# Editing a nanobody against a MafI family immunity protein

A phenylalanine projects from a helix of the target, a MafI family immunity protein from Pseudomonadota, with acidic residues and a second phenylalanine nearby. A nanobody is modelled over this site. All structures and binding effects described here come from computation, not experiment.

Target sequence: MENEIQRTIISLIQRFRGRLADELLDDYQSTAEHGEWGVAFENLCEQLFEFDVFPSEQEFQNICELGESMKIDPQKWCFLAPPKS

Starting nanobody: QVQLVESGGGLVQAGDSLTLSCAASGRPSNRKAMGWFRQHPGKEREFVASIRISYDYEYYADSVKGRFTISRDDVKNMVYLQMNSLKPEDTAVYYCAAFVRPDMTSGGKLRSYWGQGTQVTVSS

Structure prediction before any mutation:
Amino acid sequence: MENEIQRTIISLIQRFRGRLADELLDDYQSTAEHGEWGVAFENLCEQLFEFDVFPSEQEFQNICELGESMKIDPQKWCFLAPPKS
Amino acid sequence: QVQLVESGGGLVQAGDSLTLSCAASGRPSNRKAMGWFRQHPGKEREFVASIRISYDYEYYADSVKGRFTISRDDVKNMVYLQMNSLKPEDTAVYYCAAFVRPDMTSGGKLRSYWGQGTQVTVSS
């Protein structure tokens, strides 16, 4: 049975279709499906940061919640924050 | 390589203000983001504030929102942390950090660089 974290990560990955290359997102989806949730999350965050893809406020909130639940170092996502206004 | 030197720490009283400075050297165009972290005695380093260099997007930890402001001066290669309404809980070593764009020698990976830290002590 799939973990709630796995379902959430895959849902988050799909939201970036059209903003990151499909090949990258397919790889991260597969990584998450094989139980490597932290790796998929960190890879996604790194690519969002590298290519200056800013999540929406809600997407960023989801990223923060996932990172905290997996106890990942905040430096992996803190710079993804979109503008407040 | 990016080198970072913090300054401006010291002993102040609760309610006071203090400005930390971070002097950066090296290739300024490689920096994507800069930020401040702090480490309380006996605890792990925690996030304080960050700024995206090309976009001026700021993000703050909940514990400092409304009291701390991050800013930068590209001409001087400086990043600042204005700390207002200081509390004893803000006592920590404050570290400046930079996150740089990959270049050909980094194999495409982002790199982080850290300063030596500056002590801020807030007495009641």

Numbering is sequential along each chain, without an antibody scheme. In the starting model, binder Lys32, Ala33, Arg52, Phe99 and Leu110 surround target Phe49, and Lys32 and Arg52 form salt bridges with target Asp52. Edited positions always belong to the binder. Each variant is built from and compared with the reference, the best design so far.

## 1. Positions 57 and 101

Tyr57Ser with Arg101Phe is predicted to be about neutral for binding. In CDR2, position 57 trades packing against target Phe54 and Pro83 for contact with target Ala81, including a backbone hydrogen bond. In CDR3, Phe101 lies against target Glu46, Phe49 and Glu50, where arginine only grazed Glu50. Gains and losses may cancel, and neither edit is kept.

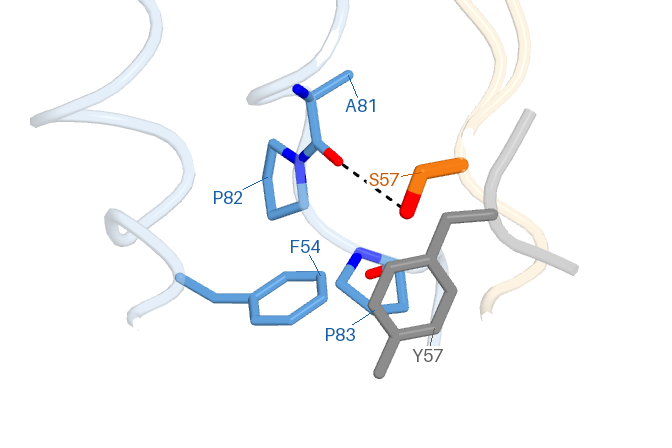
Tyr57Ser near target Phe54, Ala81 and Pro83, with the old side chain gray, the new one orange and target residues blue. Dashes in these pictures mark polar contacts in a single prediction; only those that persist from model to model count as bonds in the text.

## 2. Positions 52 and 99

On this prediction, Arg52Phe with Phe99Trp would make binding much weaker, and no reliable pose emerges. Phenylalanine cannot reproduce Arg52's salt bridge to target Asp52, while tryptophan may be too bulky between target Phe49, Gln75 and Phe79. Either could be responsible.

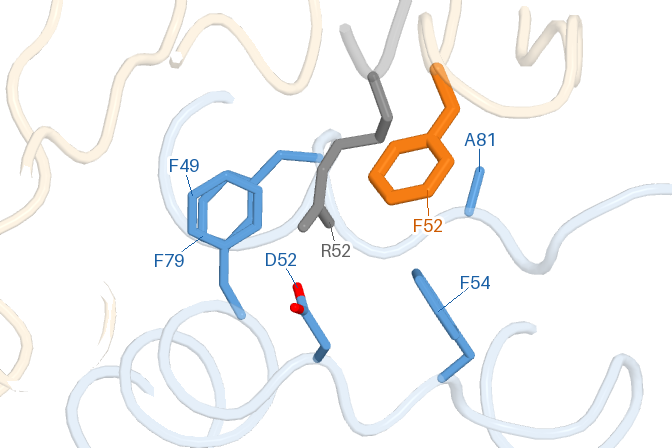
Arg52Phe near target Phe49, Asp52, Phe54 and Phe79.

## 3. Positions 100 and 101

Per the model, Val100Gly with Arg101Phe probably enhances recognition of the target. Phe101 rests on target Phe49 and Glu50, Gly100 brushes Phe49 where valine made no lasting contact, and binder Lys109 gains a salt bridge to target Glu46. Since Phe101 brought no net gain alongside Ser57, glycine may help by letting CDR3 settle, but neither edit is isolated. Both enter the reference.

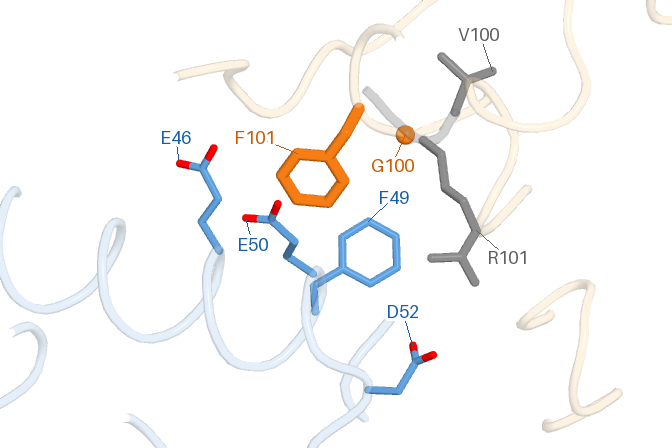
Val100Gly and Arg101Phe near target Glu46, Phe49 and Glu50.

## 4. Positions 54 and 57

Here Ser54Arg and Tyr57Gly are examined, and predicted binding is enhanced. Position 54 has no persistent target contact before or after. Gly57 gives up tyrosine's packing on target Phe54 and Pro83 and merely skims Ala81 through Pro83. Binder Ser50 and Phe99 now reach target Cys78 and binder Tyr59 reaches target Cys64, although binder Tyr55 loses target Asp52. Removing the ring may let neighboring residues seat more closely. Both edits are kept.

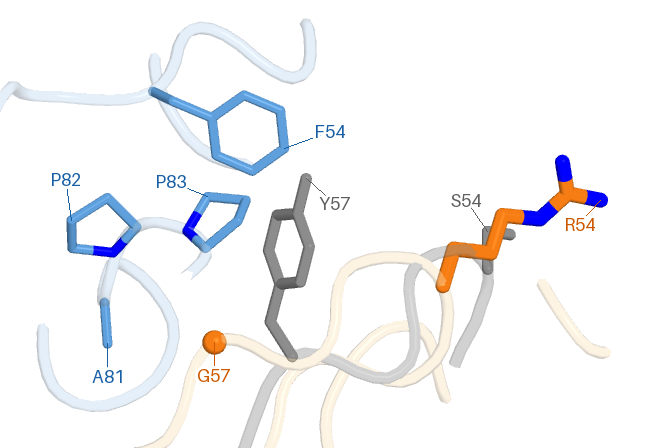
Ser54Arg and Tyr57Gly near target Phe54, Ala81, Pro82 and Pro83.

## 5. Positions 30 and 58

Predicted binding after Asn30Thr and Glu58Thr is tentatively improved. Position 30, in CDR1, stays clear of the target, and Thr58 extends a faint contact with target Ala81 to Pro82 and Lys84. The backbone of binder Leu110 gains a hydrogen bond to target Glu46, but the edited residues' own contacts explain little. Both edits join the reference.

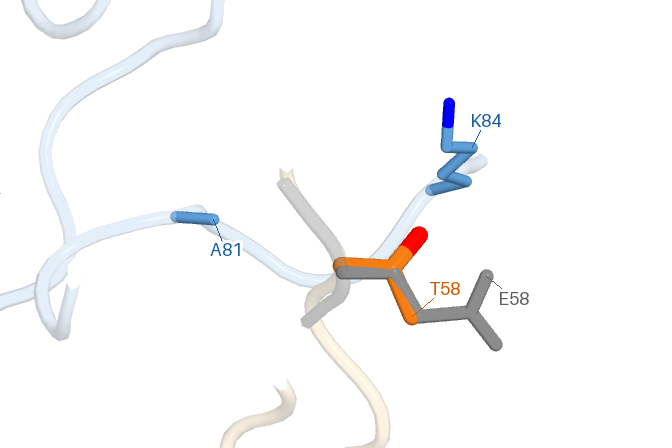
Glu58Thr near target Ala81 and Lys84.

## 6. Positions 56 and 111

For Asp56Ser with Arg111Lys, the computed call on binding is strongly unfavorable. Neither position engages the target before or after, yet binder Lys32 loses its salt bridge to target Asp52, and binder Phe99 and Phe101 lose target Phe49 and Glu46, respectively. The original residues may support loop shape.

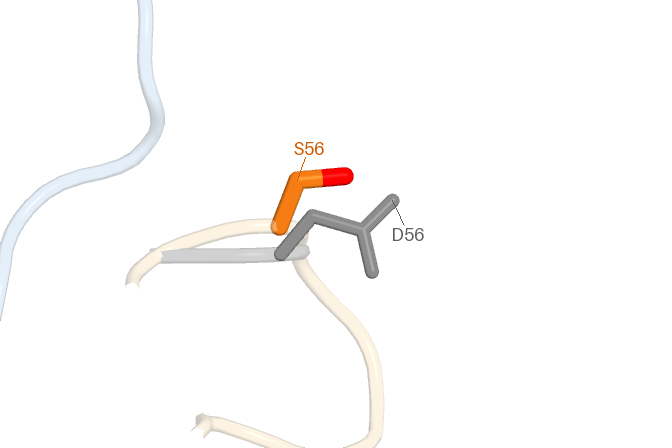
Asp56Ser, with no target residue close enough to draw.

## 7. Positions 108 and 111

Gly108Arg with Arg111Lys is predicted to weaken binding greatly, leaving the pose uncertain. Gly108 sits just beside target Glu46 and Glu50. Arginine would complement their charge but may not fit, or the loop may need glycine's flexibility. Arg111Lys, shared with variant 6, is also suspect.

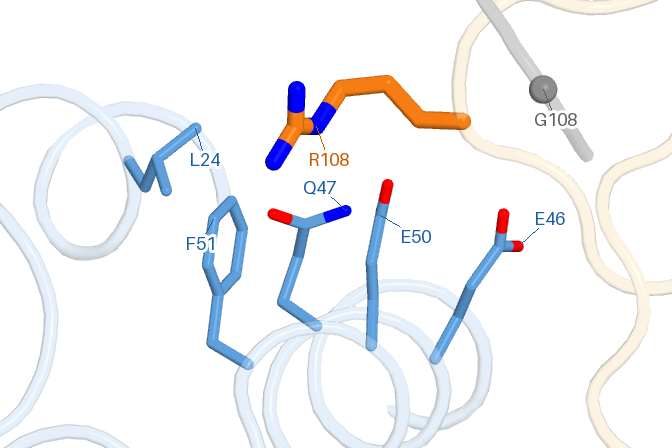
Gly108Arg laid onto the reference pose, near target Glu46, Gln47 and Glu50.

## 8. Positions 52 and 101

Per the model, Arg52Asn with Phe101Trp probably impairs recognition severely. Asn52 hydrogen-bonds to the backbone of target Phe79 and Ala81 but forfeits arginine's salt bridge to Asp52 and its packing on Phe49 and Phe54. Trp101 loses steady hold of the target, and binder Lys32 loses its salt bridge and backbone hydrogen bonds. The new bonds apparently cannot compensate.

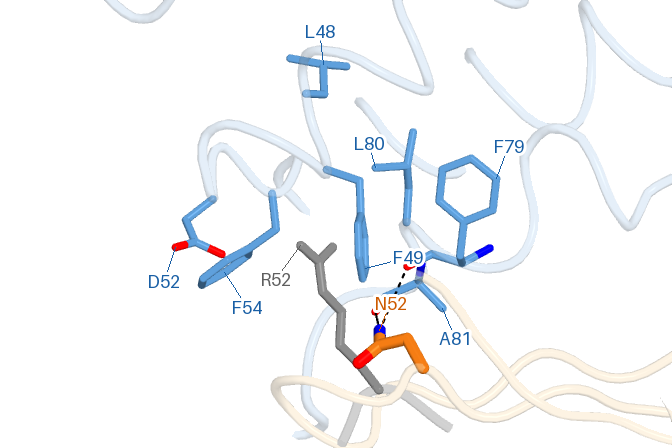
Arg52Asn near target Phe49, Asp52, Phe79 and Ala81.

## 9. Positions 59 and 110

With Tyr59His and Leu110Ile, predicted binding is greatly diminished. The smaller, more polar histidine keeps target Phe60 but loses Cys64 and Cys78. Ile110 still lies against target Glu46, Phe49 and Phe79, without the backbone hydrogen bond to Glu46, which binder Phe101 also stops touching. Branching next to the backbone may shift CDR3.

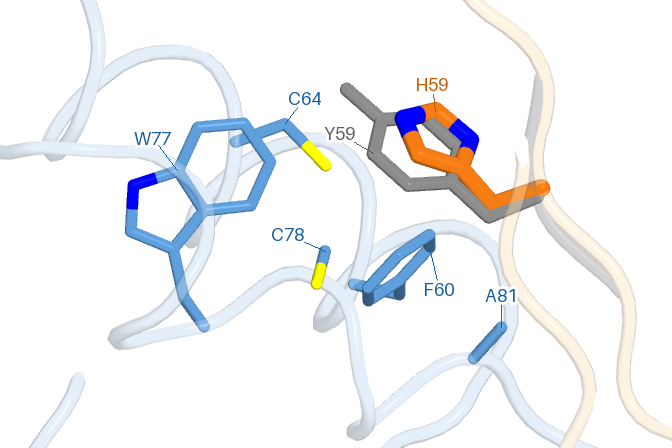
Tyr59His near target Phe60, Cys64 and Cys78.

## 10. Positions 50 and 59

Binding after Ser50Leu and Tyr59Arg is expected to be much reduced, and the complex cannot be placed reliably. Leucine lacks the hydroxyl suited to Ser50's hydrogen bond with the backbone of target Cys78. Arginine would bring charge to the nonpolar patch of target Phe60, Cys64 and Cys78.

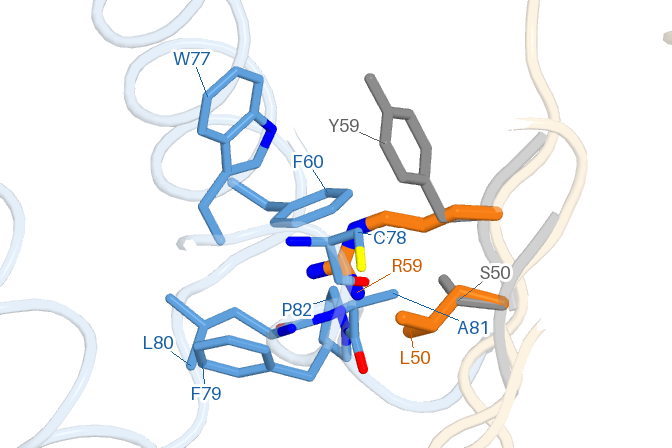
Ser50Leu and Tyr59Arg laid onto the reference pose, near target Phe60, Cys78 and Ala81.

## 11. Positions 50 and 99

Ser50Thr with Phe99Gly receives a strongly unfavorable binding prediction, with no dependable pose. Threonine keeps a hydroxyl but adds a methyl beside target Cys78. Glycine removes the ring that touches target Phe49, Gln75, Cys78 and Phe79, plausibly the larger disruption.

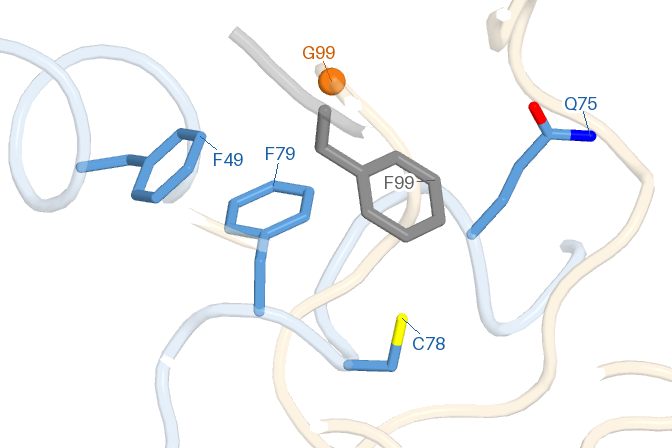
Phe99Gly laid onto the reference pose, near target Phe49, Gln75, Cys78 and Phe79.

## 12. Positions 59 and 99

On this prediction, Tyr59Val with Phe99Tyr would make binding far weaker, and the pose is unresolved. Valine is probably too short to span target Phe60, Cys64 and Cys78. Tyr99 would put a hydroxyl into largely nonpolar surroundings, perhaps without a partner.

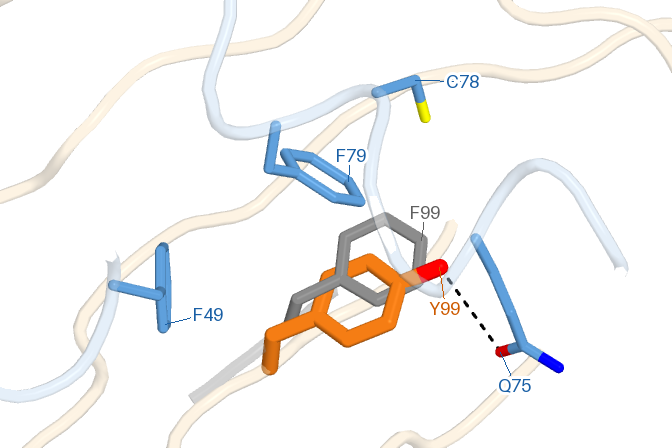
Phe99Tyr near target Phe49, Gln75, Cys78 and Phe79.

## 13. Positions 109 and 110

Per the model, Lys109Tyr with Leu110Lys probably impairs recognition greatly, and no credible pose results. Lys109 only grazes target Glu46 in the reference, whereas Leu110 also lies against target Phe49 and Phe79. Moving the positive charge one position along would likely bury it against those rings.

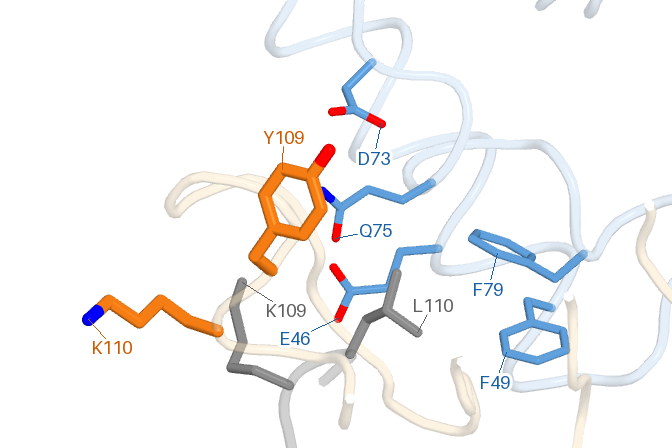
Lys109Tyr and Leu110Lys laid onto the reference pose, near target Glu46, Phe49 and Phe79.

## 14. Positions 100 and 112

Gly100Asp and Ser112Asp together sharply diminish predicted binding, leaving placement uncertain. Gly100 lies beside target Phe49, and Ser112 hydrogen-bonds to target Gln75. The added carboxylates may be costly to bury and repelled by this acidic site.

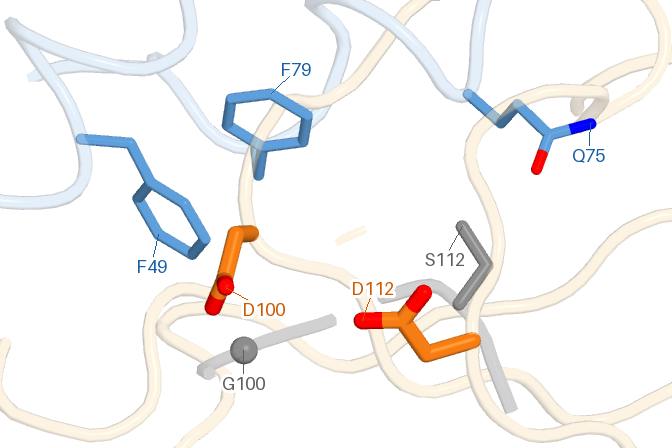
Gly100Asp and Ser112Asp laid onto the reference pose, near target Phe49, Gln75 and Phe79.

## 15. Positions 50 and 58

Computed binding after Ser50Gln and Thr58Glu is much reduced, without a trustworthy pose. Position 58 only skims the target loop around Ala81, and earlier references docked with glutamate there. Suspicion therefore falls mainly on glutamine, which may be too long for serine's place against target Cys78.

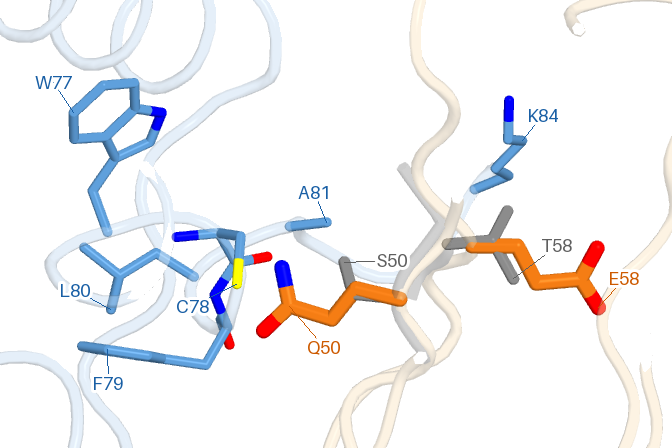
Ser50Gln and Thr58Glu laid onto the reference pose, near target Cys78, Ala81 and Lys84.

## 16. Positions 33 and 57

For Ala33Leu with Gly57Leu, the predicted effect on binding is strongly unfavorable. Leu33 touches target Phe49 and Phe79 as alanine did, and Leu57 reaches target Phe54 and Pro83. However, the pose shifts: binder Phe47 leaves target Pro74 and Cys78 for Gln75, and binder Ser50 loses its hydrogen bond. Position 57 previously accommodated tyrosine, so crowding at 33 seems the likelier cause.

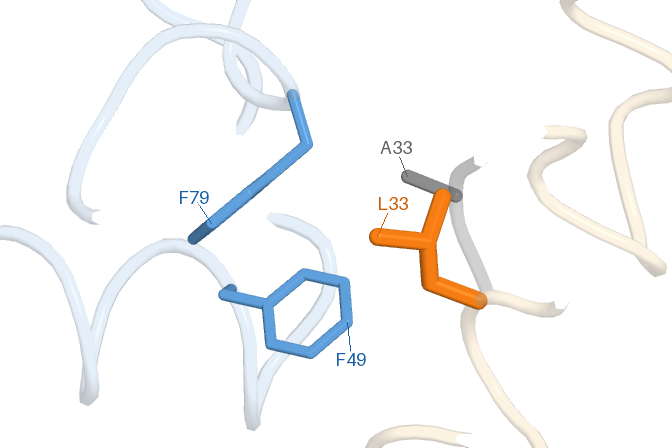
Ala33Leu near target Phe49 and Phe79.

## 17. Positions 55 and 112

On this prediction, Tyr55Thr with Ser112Thr would make binding about the same. Thr55 retains contact with target Phe54 and adds Pro83, while Thr112 preserves the hydrogen bond to target Gln75. Both interactions apparently survive the change of shape, and the reference stays as it is.

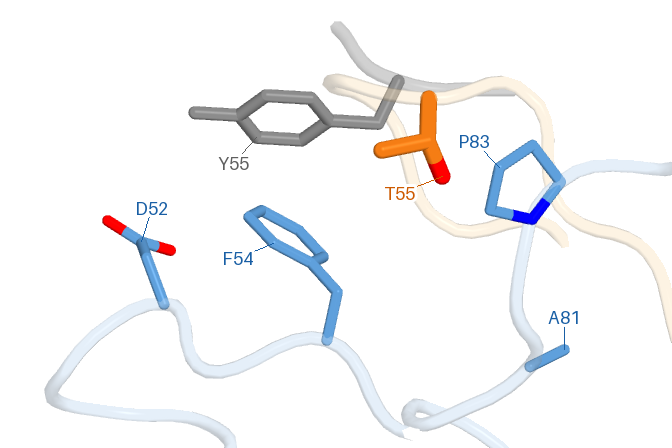
Tyr55Thr near target Asp52, Phe54 and Pro83.

## 18. Positions 99 and 112

Per the model, Phe99Ile with Ser112Asp probably impairs recognition severely, and no firm pose is found. Isoleucine is nonpolar but lacks the flat ring that fits among target Phe49, Cys78 and Phe79. Aspartate replaces the hydroxyl facing target Gln75, as in variant 14, so either edit may be responsible.

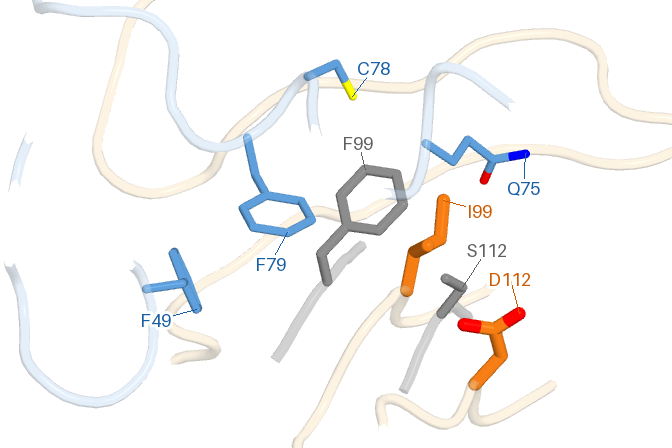
Phe99Ile and Ser112Asp laid onto the reference pose, near target Phe49, Gln75 and Phe79.

## The final design and what the target wants

The best design is variant 5, carrying Asn30Thr, Ser54Arg, Tyr57Gly, Glu58Thr, Val100Gly and Arg101Phe. It is predicted to bind far better than the starting nanobody, with a confidently modelled interface.

Final sequence: QVQLVESGGGLVQAGDSLTLSCAASGRPSTRKAMGWFRQHPGKEREFVASIRIRYDGTYYADSVKGRFTISRDDVKNMVYLQMNSLKPEDTAVYYCAAFGFPDMTSGGKLRSYWGQGTQVTVSS

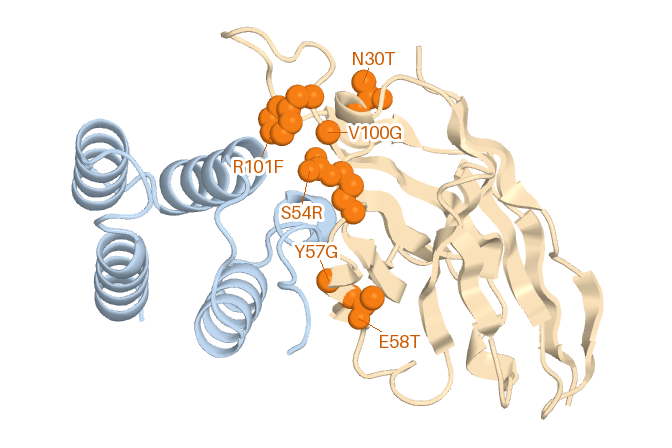
The final complex, with the target pale blue, the binder pale orange and side chains that differ from the start as orange spheres.

Because the edits came in pairs, preferences at single positions remain inferences. The predictions favor a closely fitted nonpolar surface around target Phe49 and Phe79, made of binder Phe99, Phe101, Leu110 and the small Ala33. They favor positive side chains at binder positions 32 and 52, facing target Asp52, and tyrosine at 59, across target Phe60, Cys64 and Cys78. Framework Phe37, Phe47 and Trp114 cover the target stretch from Pro74 to Cys78.

Small residues are favored elsewhere on the binder: serine at 50 for the backbone of target Cys78, serine or threonine at 112 for target Gln75, and glycine at 57 and 100. Position 55 appears tolerant. The predictions argue against extra bulk at 33, 50 and 108, charge at 59 or 110, acids at 100 or 112, and any tested replacement of Arg52 or Phe99. They also suggest caution at 56 and 111, which may support the interface without touching the target.